Student: The target is a TfoX domain-containing protein from Actinomycetes: MAFDAELAERVRDVLGPRAGLAEKRMFSGLAFLLDGNMVCAVMSRGLMLRVGPDAYPTAIIQDGVSPFEMRGRAMNGWVLVDPAAVAGTDALIDWLDQGVRFAGGLPPGGTAKKKASRRTARGAAS

The starting nanobody, numbered sequentially, is: QVQLVESGGGLVQAGGSLRLSCAASGSTSSINVMGWYRQAPGKQRELVAAISKSGKTKYADSVKGRFTLSRDNAKNTVYLQMNSLKPEDTAVYYCNVLSGRQYWGQGTQVTVSS

In silico complex, binder last:
């Protein structure tokens, strides 16, 4: 399989009913997004998680955590969490809350269009 | 739910020492990393020092050799011994705990006068 389906179900259960939550299949895993910003992705090697640049230096010294790399290059603010490190439900909840809290502080992804140049233009239909 | 209480900040002359402590309470069994960040006015928050449950440490280059982080796992408390303080160390120091999710203290002011 391209990703760990059991972990994906656990992530889905934890993130569950949240406004703005979406799933997106990717070549290498299943991504979970909040308001268009990726929170995490379930992969075959574990949980790719966005902790953000402030938390990254401490996150990568945790047991069972490594920098997430693409083509040998570490992605700033992203970690790979080994399956063993999220085997317990409490640990998974804590990790996912970290990702949700970071992503929830970002502007909406892909929808950062401005409303400042208003519109009210559509108000013509009222 | 983890609550963090920092203490030990204050005013000190350059070359002096301070010891910060941060005690975690609540759901502490999953705490992995404890440490300190700092933020000076107008600057980004930066890591000062962190220590994992297994004892792995990381220090900012600017504090290596002057600051020592230690951890009492039984008390869920982390201590930052700050020696040879410089005016550049002036900042609000925030306790940081990572148990998957991140918890922050309210911050304690450290002011180093010349």
């Amino acid at each position: 399989m391209a990703f760990d389906a059991e972990l994906a179900e656990r992530v889905r259960d934890v993130l569950g009913p949240r406004a703005g939550l979406a799933e997106k299949r990717m070549f290498s895993g299943l991504a979970f997004l909040l308001d268009g910003n990726m929170v995490c992705a379930v992969m075959s090697r574990g949980l790719m998680l966005r902790v953000g640049p402030d938390a990254y230096p401490t996150a990568i010294i945790q047991d069972g955590v490594s920098p997430f790399e693409m083509r040998g290059r570490a992605m700033n603010g992203w970690v790979l969490v080994d399956p063993a490190a999220v085997a317990g439900t409490d640990a998974l909840i804590d990790w996912l809350d970290q990702g949700v809290r970071f992503a929830g502080g970002l502007p909406p992804g892909g929808t950062a269009k401005k409303k400042a140049s208003r519109r009210t233009a559509r108000g013509a239909a009222s | 739910q983890v609550q963090l209480v920092e203490s030990g900040g204050g005013l000190v002359q350059a070359g002096g020492s301070l010891r910060l402590s941060c005690a975690a309470s609540g759901s502490t069994s999953s705490i992995n990393v404890m440490g300190w960040y700092r933020q000076a006015p107008g600057k980004q928050r930066e890591l000062v020092a962190a220590i994992s449950k297994s004892g792995k440490t990381k220090y900012a280059d600017s504090v290596k050799g002057r600051f020592t982080l230690s951890r009492d796992n039984a008390k869920n408390t982390v201590y930052l011994q700050m020696n040879s303080l410089k005016p550049e160390d002036t900042a609000v120091y925030y306790c940081n705990v990572l148990s998957g999710r991140q918890y922050w203290g309210q911050g304690t002011q450290v002011t180093v006068s010349s």

Tutor: All structures and outcomes here are computed, and none has been checked by experiment.

Student: What does S99D do in the binder's CDR3?

Tutor: S99 has no dependable contacts, since the starting design has no reliable docked position. The candidate ranks about the same and still finds none, so the starting design remains our template.

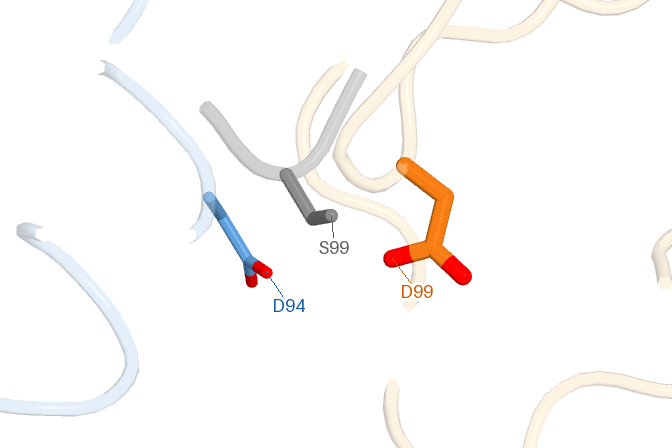
S99D near target D94, with old side chains gray, new ones orange and target residues blue. Each close-up shows one of several predicted models, with close polar atoms joined by dashes; some don't hold up in repeat predictions, and the text doesn't count them.

Student: And R101E, reversing a charge in the same loop?

Tutor: Binder R101 also has no defined partner. The candidate ranks lower and is dropped. Neither version docks convincingly, so contacts cannot explain the difference.

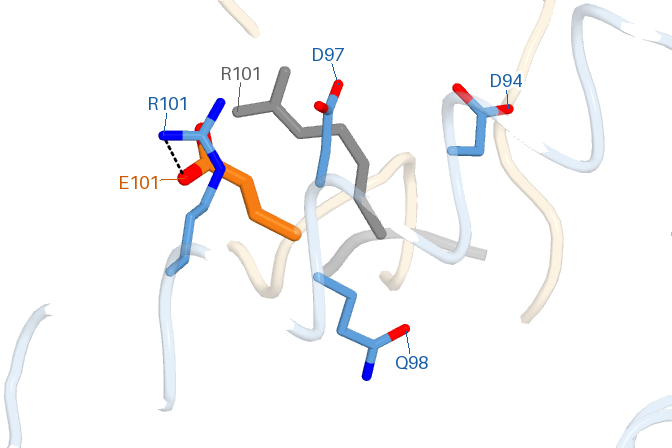
Binder R101E with target D94, D97, Q98 and R101.

Student: What about K56T/K58V, replacing two CDR2 lysines that have no assigned contacts?

Tutor: The modelled interface improves greatly, and this becomes the template. A credible pose appears, with T56 against target I61 and V58 against target P57 and I61. Valine probably suits that nonpolar patch better than charged lysine, though the two mutations are not separated.

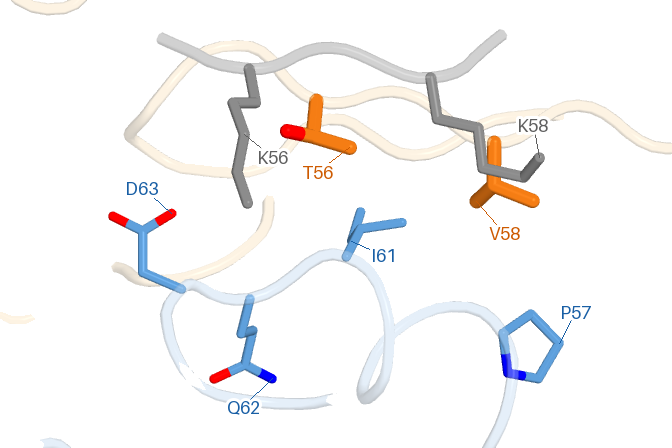
K56T/K58V with target P57, I61, Q62 and D63.

Student: T56 now rests on target I61. How does T56R fare?

Tutor: It is a better predicted binder and takes over as template. Arginine keeps the I61 contact and adds hydrogen bonds to the backbone of target I60 and Q62. Its length likely lets the stem cover the isoleucine while the tip reaches polar atoms.

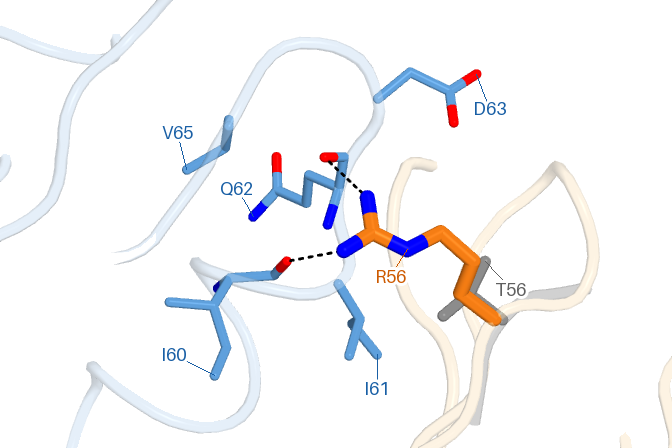
T56R with target I60, I61, Q62 and D63.

Student: S52, in CDR2, lies against target I61 and hydrogen-bonds to its backbone. What happens with S52T?

Tutor: The modelled interface deteriorates sharply, leaving no reliable pose. Threonine retains a hydroxyl, so its extra methyl may simply not fit this close to the target backbone. S52 stays.

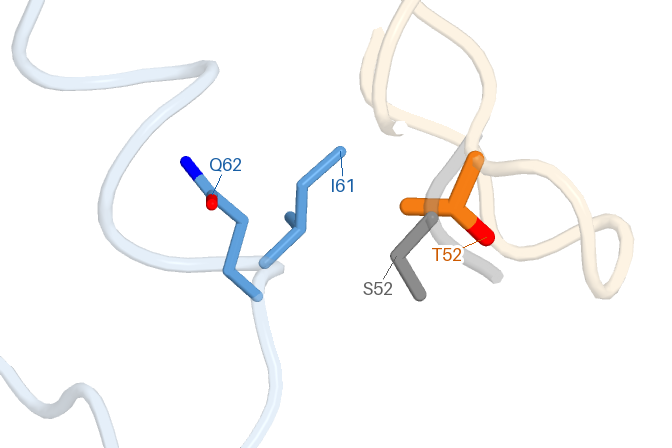
S52T with target I61 and Q62.

Student: N32K/S52Q/G100I changes that serine too, plus CDR1's N32, which grazes target Q62, and CDR3's G100, which grazes target D94 and R101. What is predicted?

Tutor: A much poorer binder that no longer docks convincingly, so it is discarded. Crowding at 52 would fit, but either other mutation could contribute.

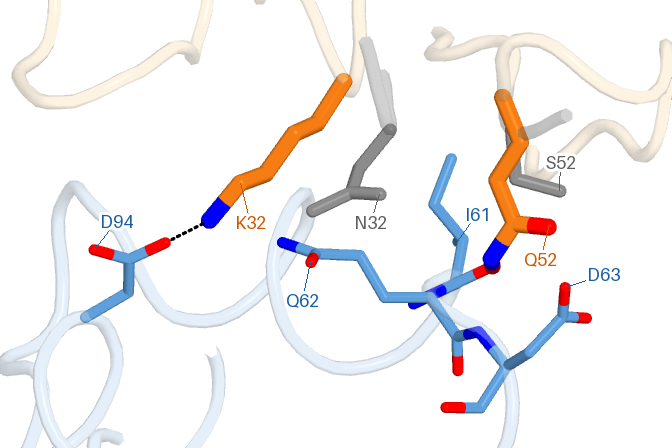
S52Q and N32K with target I61, Q62, D63 and D94.

Student: Then S52L alone, putting a hydrophobic residue where serine meets target I61?

Tutor: It ranks far lower, with no trustworthy pose, and is rejected. Leucine cannot make serine's hydrogen bond and is probably too bulky, even beside a nonpolar neighbour.

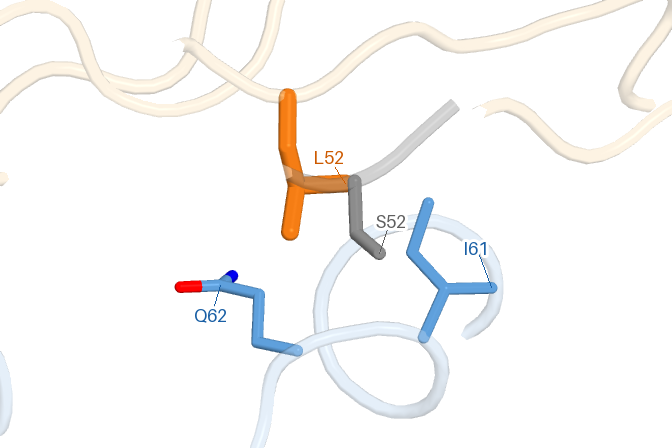
S52L with target I61 and Q62.

Student: In N32K/T57I, binder N32 only brushes target Q62, and CDR2's T57 only brushes target I61. Does the pair matter?

Tutor: It is predicted to be harmless, but no better, so the template stands. K32 leans on Q62, while I57 remains peripheral. The added contact apparently brings little.

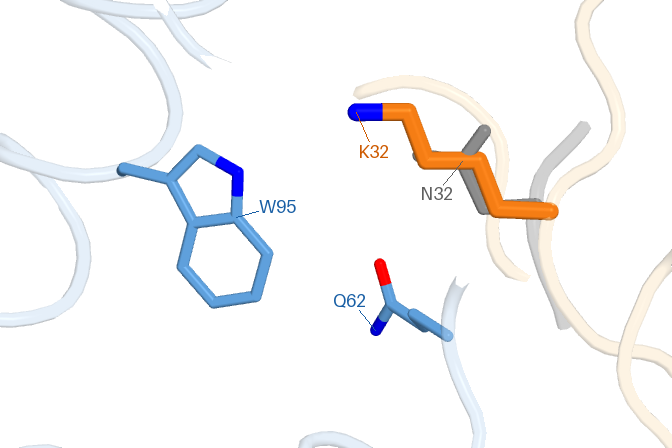
N32K with target Q62 and W95.

Student: What of I51V/R56Y? CDR2's I51 hardly reaches target I61, while R56 covers it and bonds to the neighbouring backbone.

Tutor: This is predicted to be very harmful, and the pose becomes unreliable. A rigid ring may be unable to reproduce arginine's flexible reach, although I51V could share the blame. Neither is kept.

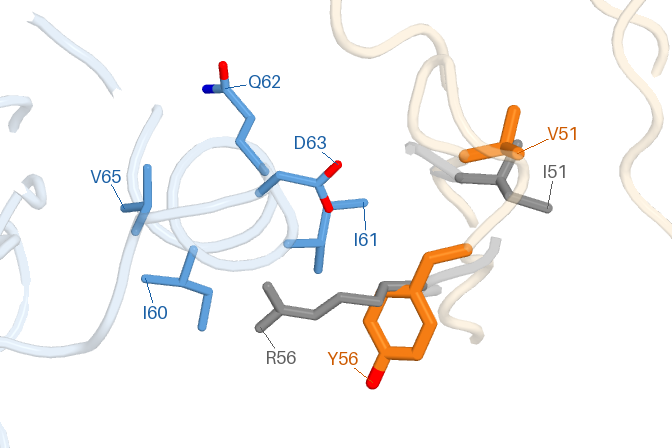
I51V/R56Y with target I60, I61, Q62 and D63.

Student: And I51T alone, at that marginal contact with target I61?

Tutor: The candidate ranks lower and is set aside. T51 skims I61 just as before, so contacts give no explanation. Isoleucine here usually faces the nanobody's core and may support CDR2.

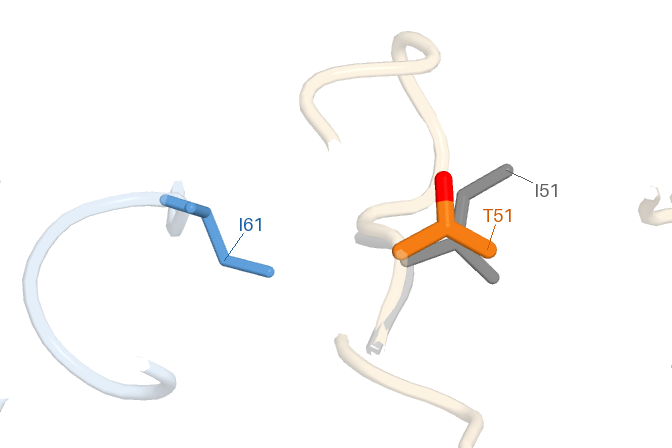
I51T with target I61.

Student: How about V33T/R56K/T57S? CDR1's V33 sits against target T58 and Q62, R56 bonds to the backbone of target I60 and Q62, and T57 skims target I61.

Tutor: The modelled interface improves, giving a new template with a shifted pose. T33 contacts target T58 and I61 and hydrogen-bonds to Q62. K56 lies on target I61, bonds to its backbone and forms a salt bridge with D63, while S57 stays marginal. Framework Y37 gains hydrogen bonds to target T58 and the D54 backbone. Binder L47 leaves target T58, and S52 loses its hold on I61.

The new polar pairings plausibly outweigh those losses, but no single mutation can take the credit. Lysine's return at 56 also suggests that K58V mattered more in the earlier pair.

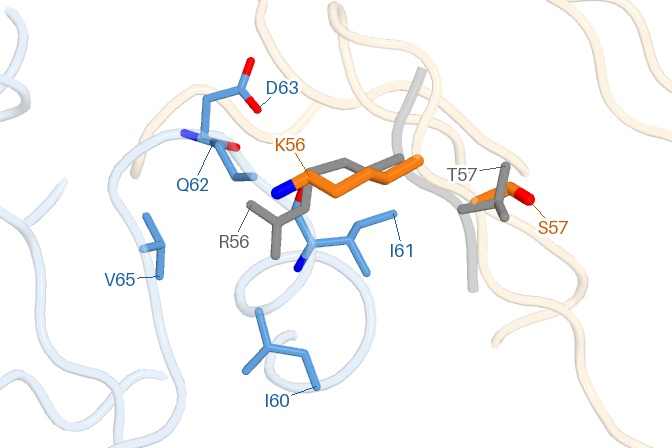
R56K and T57S with target I60, I61, Q62 and D63.

Student: Binder N32 still grazes target Q62. In CDR3, S99 hydrogen-bonds to target D94 and Q102 rests on target A55. What does N32K/S99A/Q102E do?

Tutor: It makes a poorer predicted binder and is not adopted. K32 meets Q62, but A99 and E102 hold no lasting contact. The pose shifts, restoring the earlier L47 and S52 contacts while T33 loses its bond to target Q62 and Y37 its bond to D54. Those losses, along with the weaker CDR3 grip, likely explain the drop.

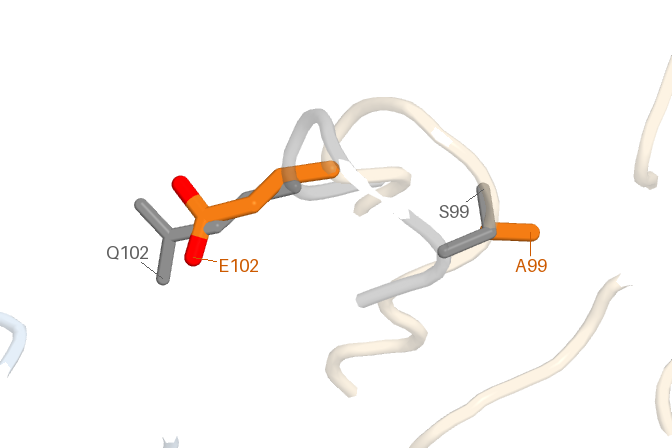
S99A and Q102E, with the old binder laid onto the new pose and no target residue close enough to draw.

Student: Consider S52I/K53R/N96R. S52 now only brushes target I61, its neighbour K53 has no steady partner, and CDR3's N96 hardly reaches target T58.

Tutor: The modelled interface deteriorates badly and no convincing pose survives, so the template is unchanged. All three side chains grow, leaving the cause uncertain, but crowding at 52 agrees with the other replacements there.

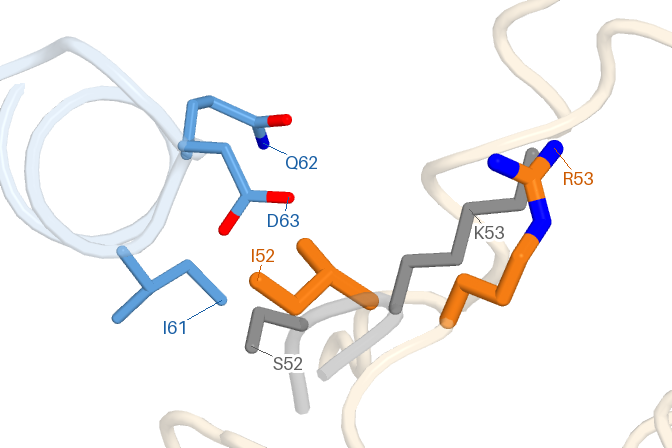
S52I and K53R with target I61, Q62 and D63.

Student: What about N32M alone, at the light contact with target Q62?

Tutor: It ranks lower, so N32 stays. Methionine settles against Q62, binder S52 regains target I61, and binder R101 packs against target D97. However, binder L98 loses target W95, and Y103 loses its hydrogen bond to target D94. Extra contact at the edge seems to disturb more valuable CDR3 interactions.

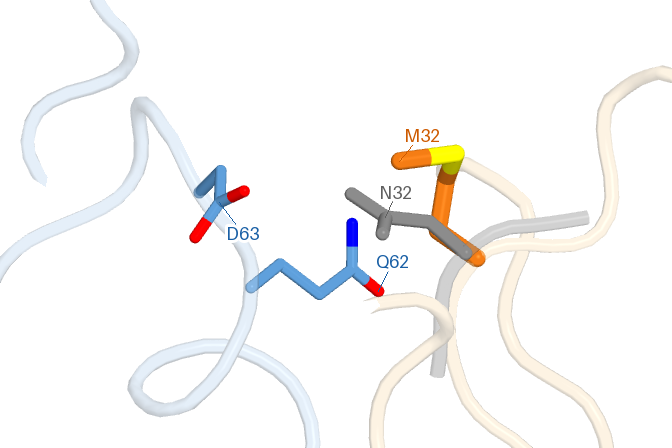
N32M with target Q62 and D63.

Student: N32K/L98I changes that edge residue and CDR3's L98, which nestles among target A55, T58, A59 and W95. How does it compare?

Tutor: It is predicted to be harmful and is dropped. K32 reaches Q62, but I98 only skims target T58 and Q62. The L47 and S52 contacts return, while T33 and Y37 again lose their bonds to target Q62 and D54. Isoleucine branches nearer the backbone and probably fills leucine's site poorly, though N32K may contribute, having accompanied that rearrangement before.

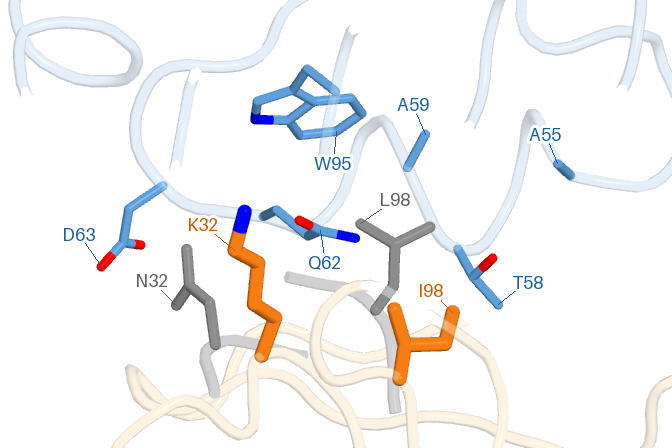
N32K/L98I with target A55, T58, A59, Q62, D63 and W95.

Student: And S54R/L98V? That changes the same leucine, plus CDR2's S54, which hydrogen-bonds to target D63.

Tutor: This is a far poorer predicted binder, without a dependable pose, and neither mutation is kept. Valine may be too short for leucine's site, and arginine may be too long for serine's despite the nearby acid. Their effects cannot be separated.

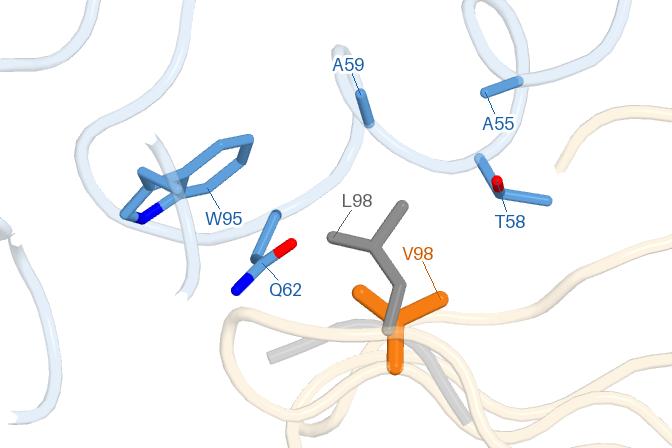
L98V with target A55, T58, A59, Q62 and W95.

Student: What does S99A do by itself, where serine bonds to target D94?

Tutor: It ranks far lower, loses the reliable pose and is rejected. Only a hydroxyl is removed, which suggests that this hydrogen bond is an important anchor. The contacts do not explain why the earlier triple containing S99A suffers less.

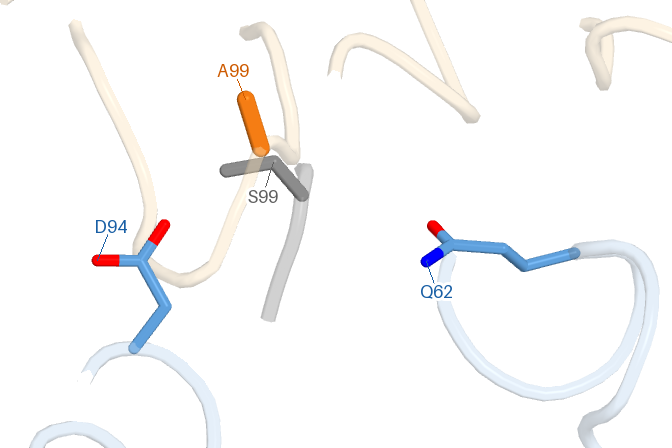
S99A with target Q62 and D94, the variant laid onto the earlier design's pose.

Student: Which design comes out best overall?

Tutor: The template from V33T/R56K/T57S. It differs from the start by V33T/T57S/K58V, ranks far higher and has a confidently predicted interface.

Its sequence is: QVQLVESGGGLVQAGGSLRLSCAASGSTSSINTMGWYRQAPGKQRELVAAISKSGKSVYADSVKGRFTLSRDNAKNTVYLQMNSLKPEDTAVYYCNVLSGRQYWGQGTQVTVSS

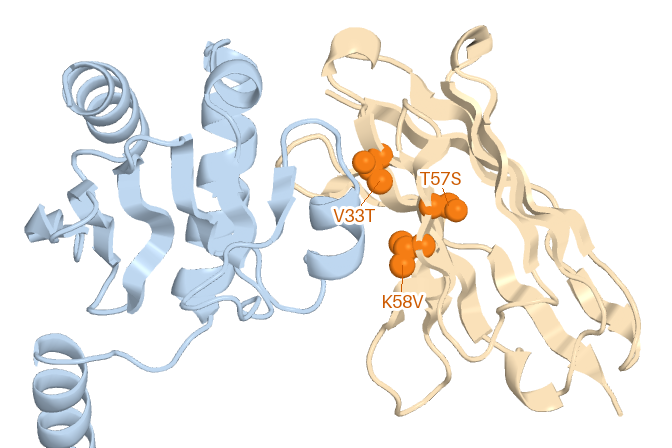
The final complex, with the target pale blue, the binder pale orange and side chains that differ from the start as orange spheres.

Student: So what does this target want from a binder?

Tutor: The predictions favor nonpolar contact along the target's helical surface, surrounded by polar partners for its aspartates. Binder V58 covers target I61, and L47 and A50 meet target P57 and T58. Binder 98 appears to need leucine's shape against target A55, T58, A59 and W95. A long, positive residue suits binder 56, where lysine spans target I61 and D63, and a small polar threonine at 33 reaches target Q62.

Among the aspartates, target D54 pairs with framework Y37 and R45, D63 with binder S54 and K56, D94 with the hydroxyls of binder S99 and Y103, and D97 with binder R101, despite the like charge of target R101 nearby.

The predictions argue against anything larger than serine at binder 52, removing the hydroxyl at 99, or making 51 polar. More tentatively, they disfavor isoleucine or valine at 98, tyrosine at 56 and an acid at 101. Enlarging binder 32 adds contact without any predicted benefit.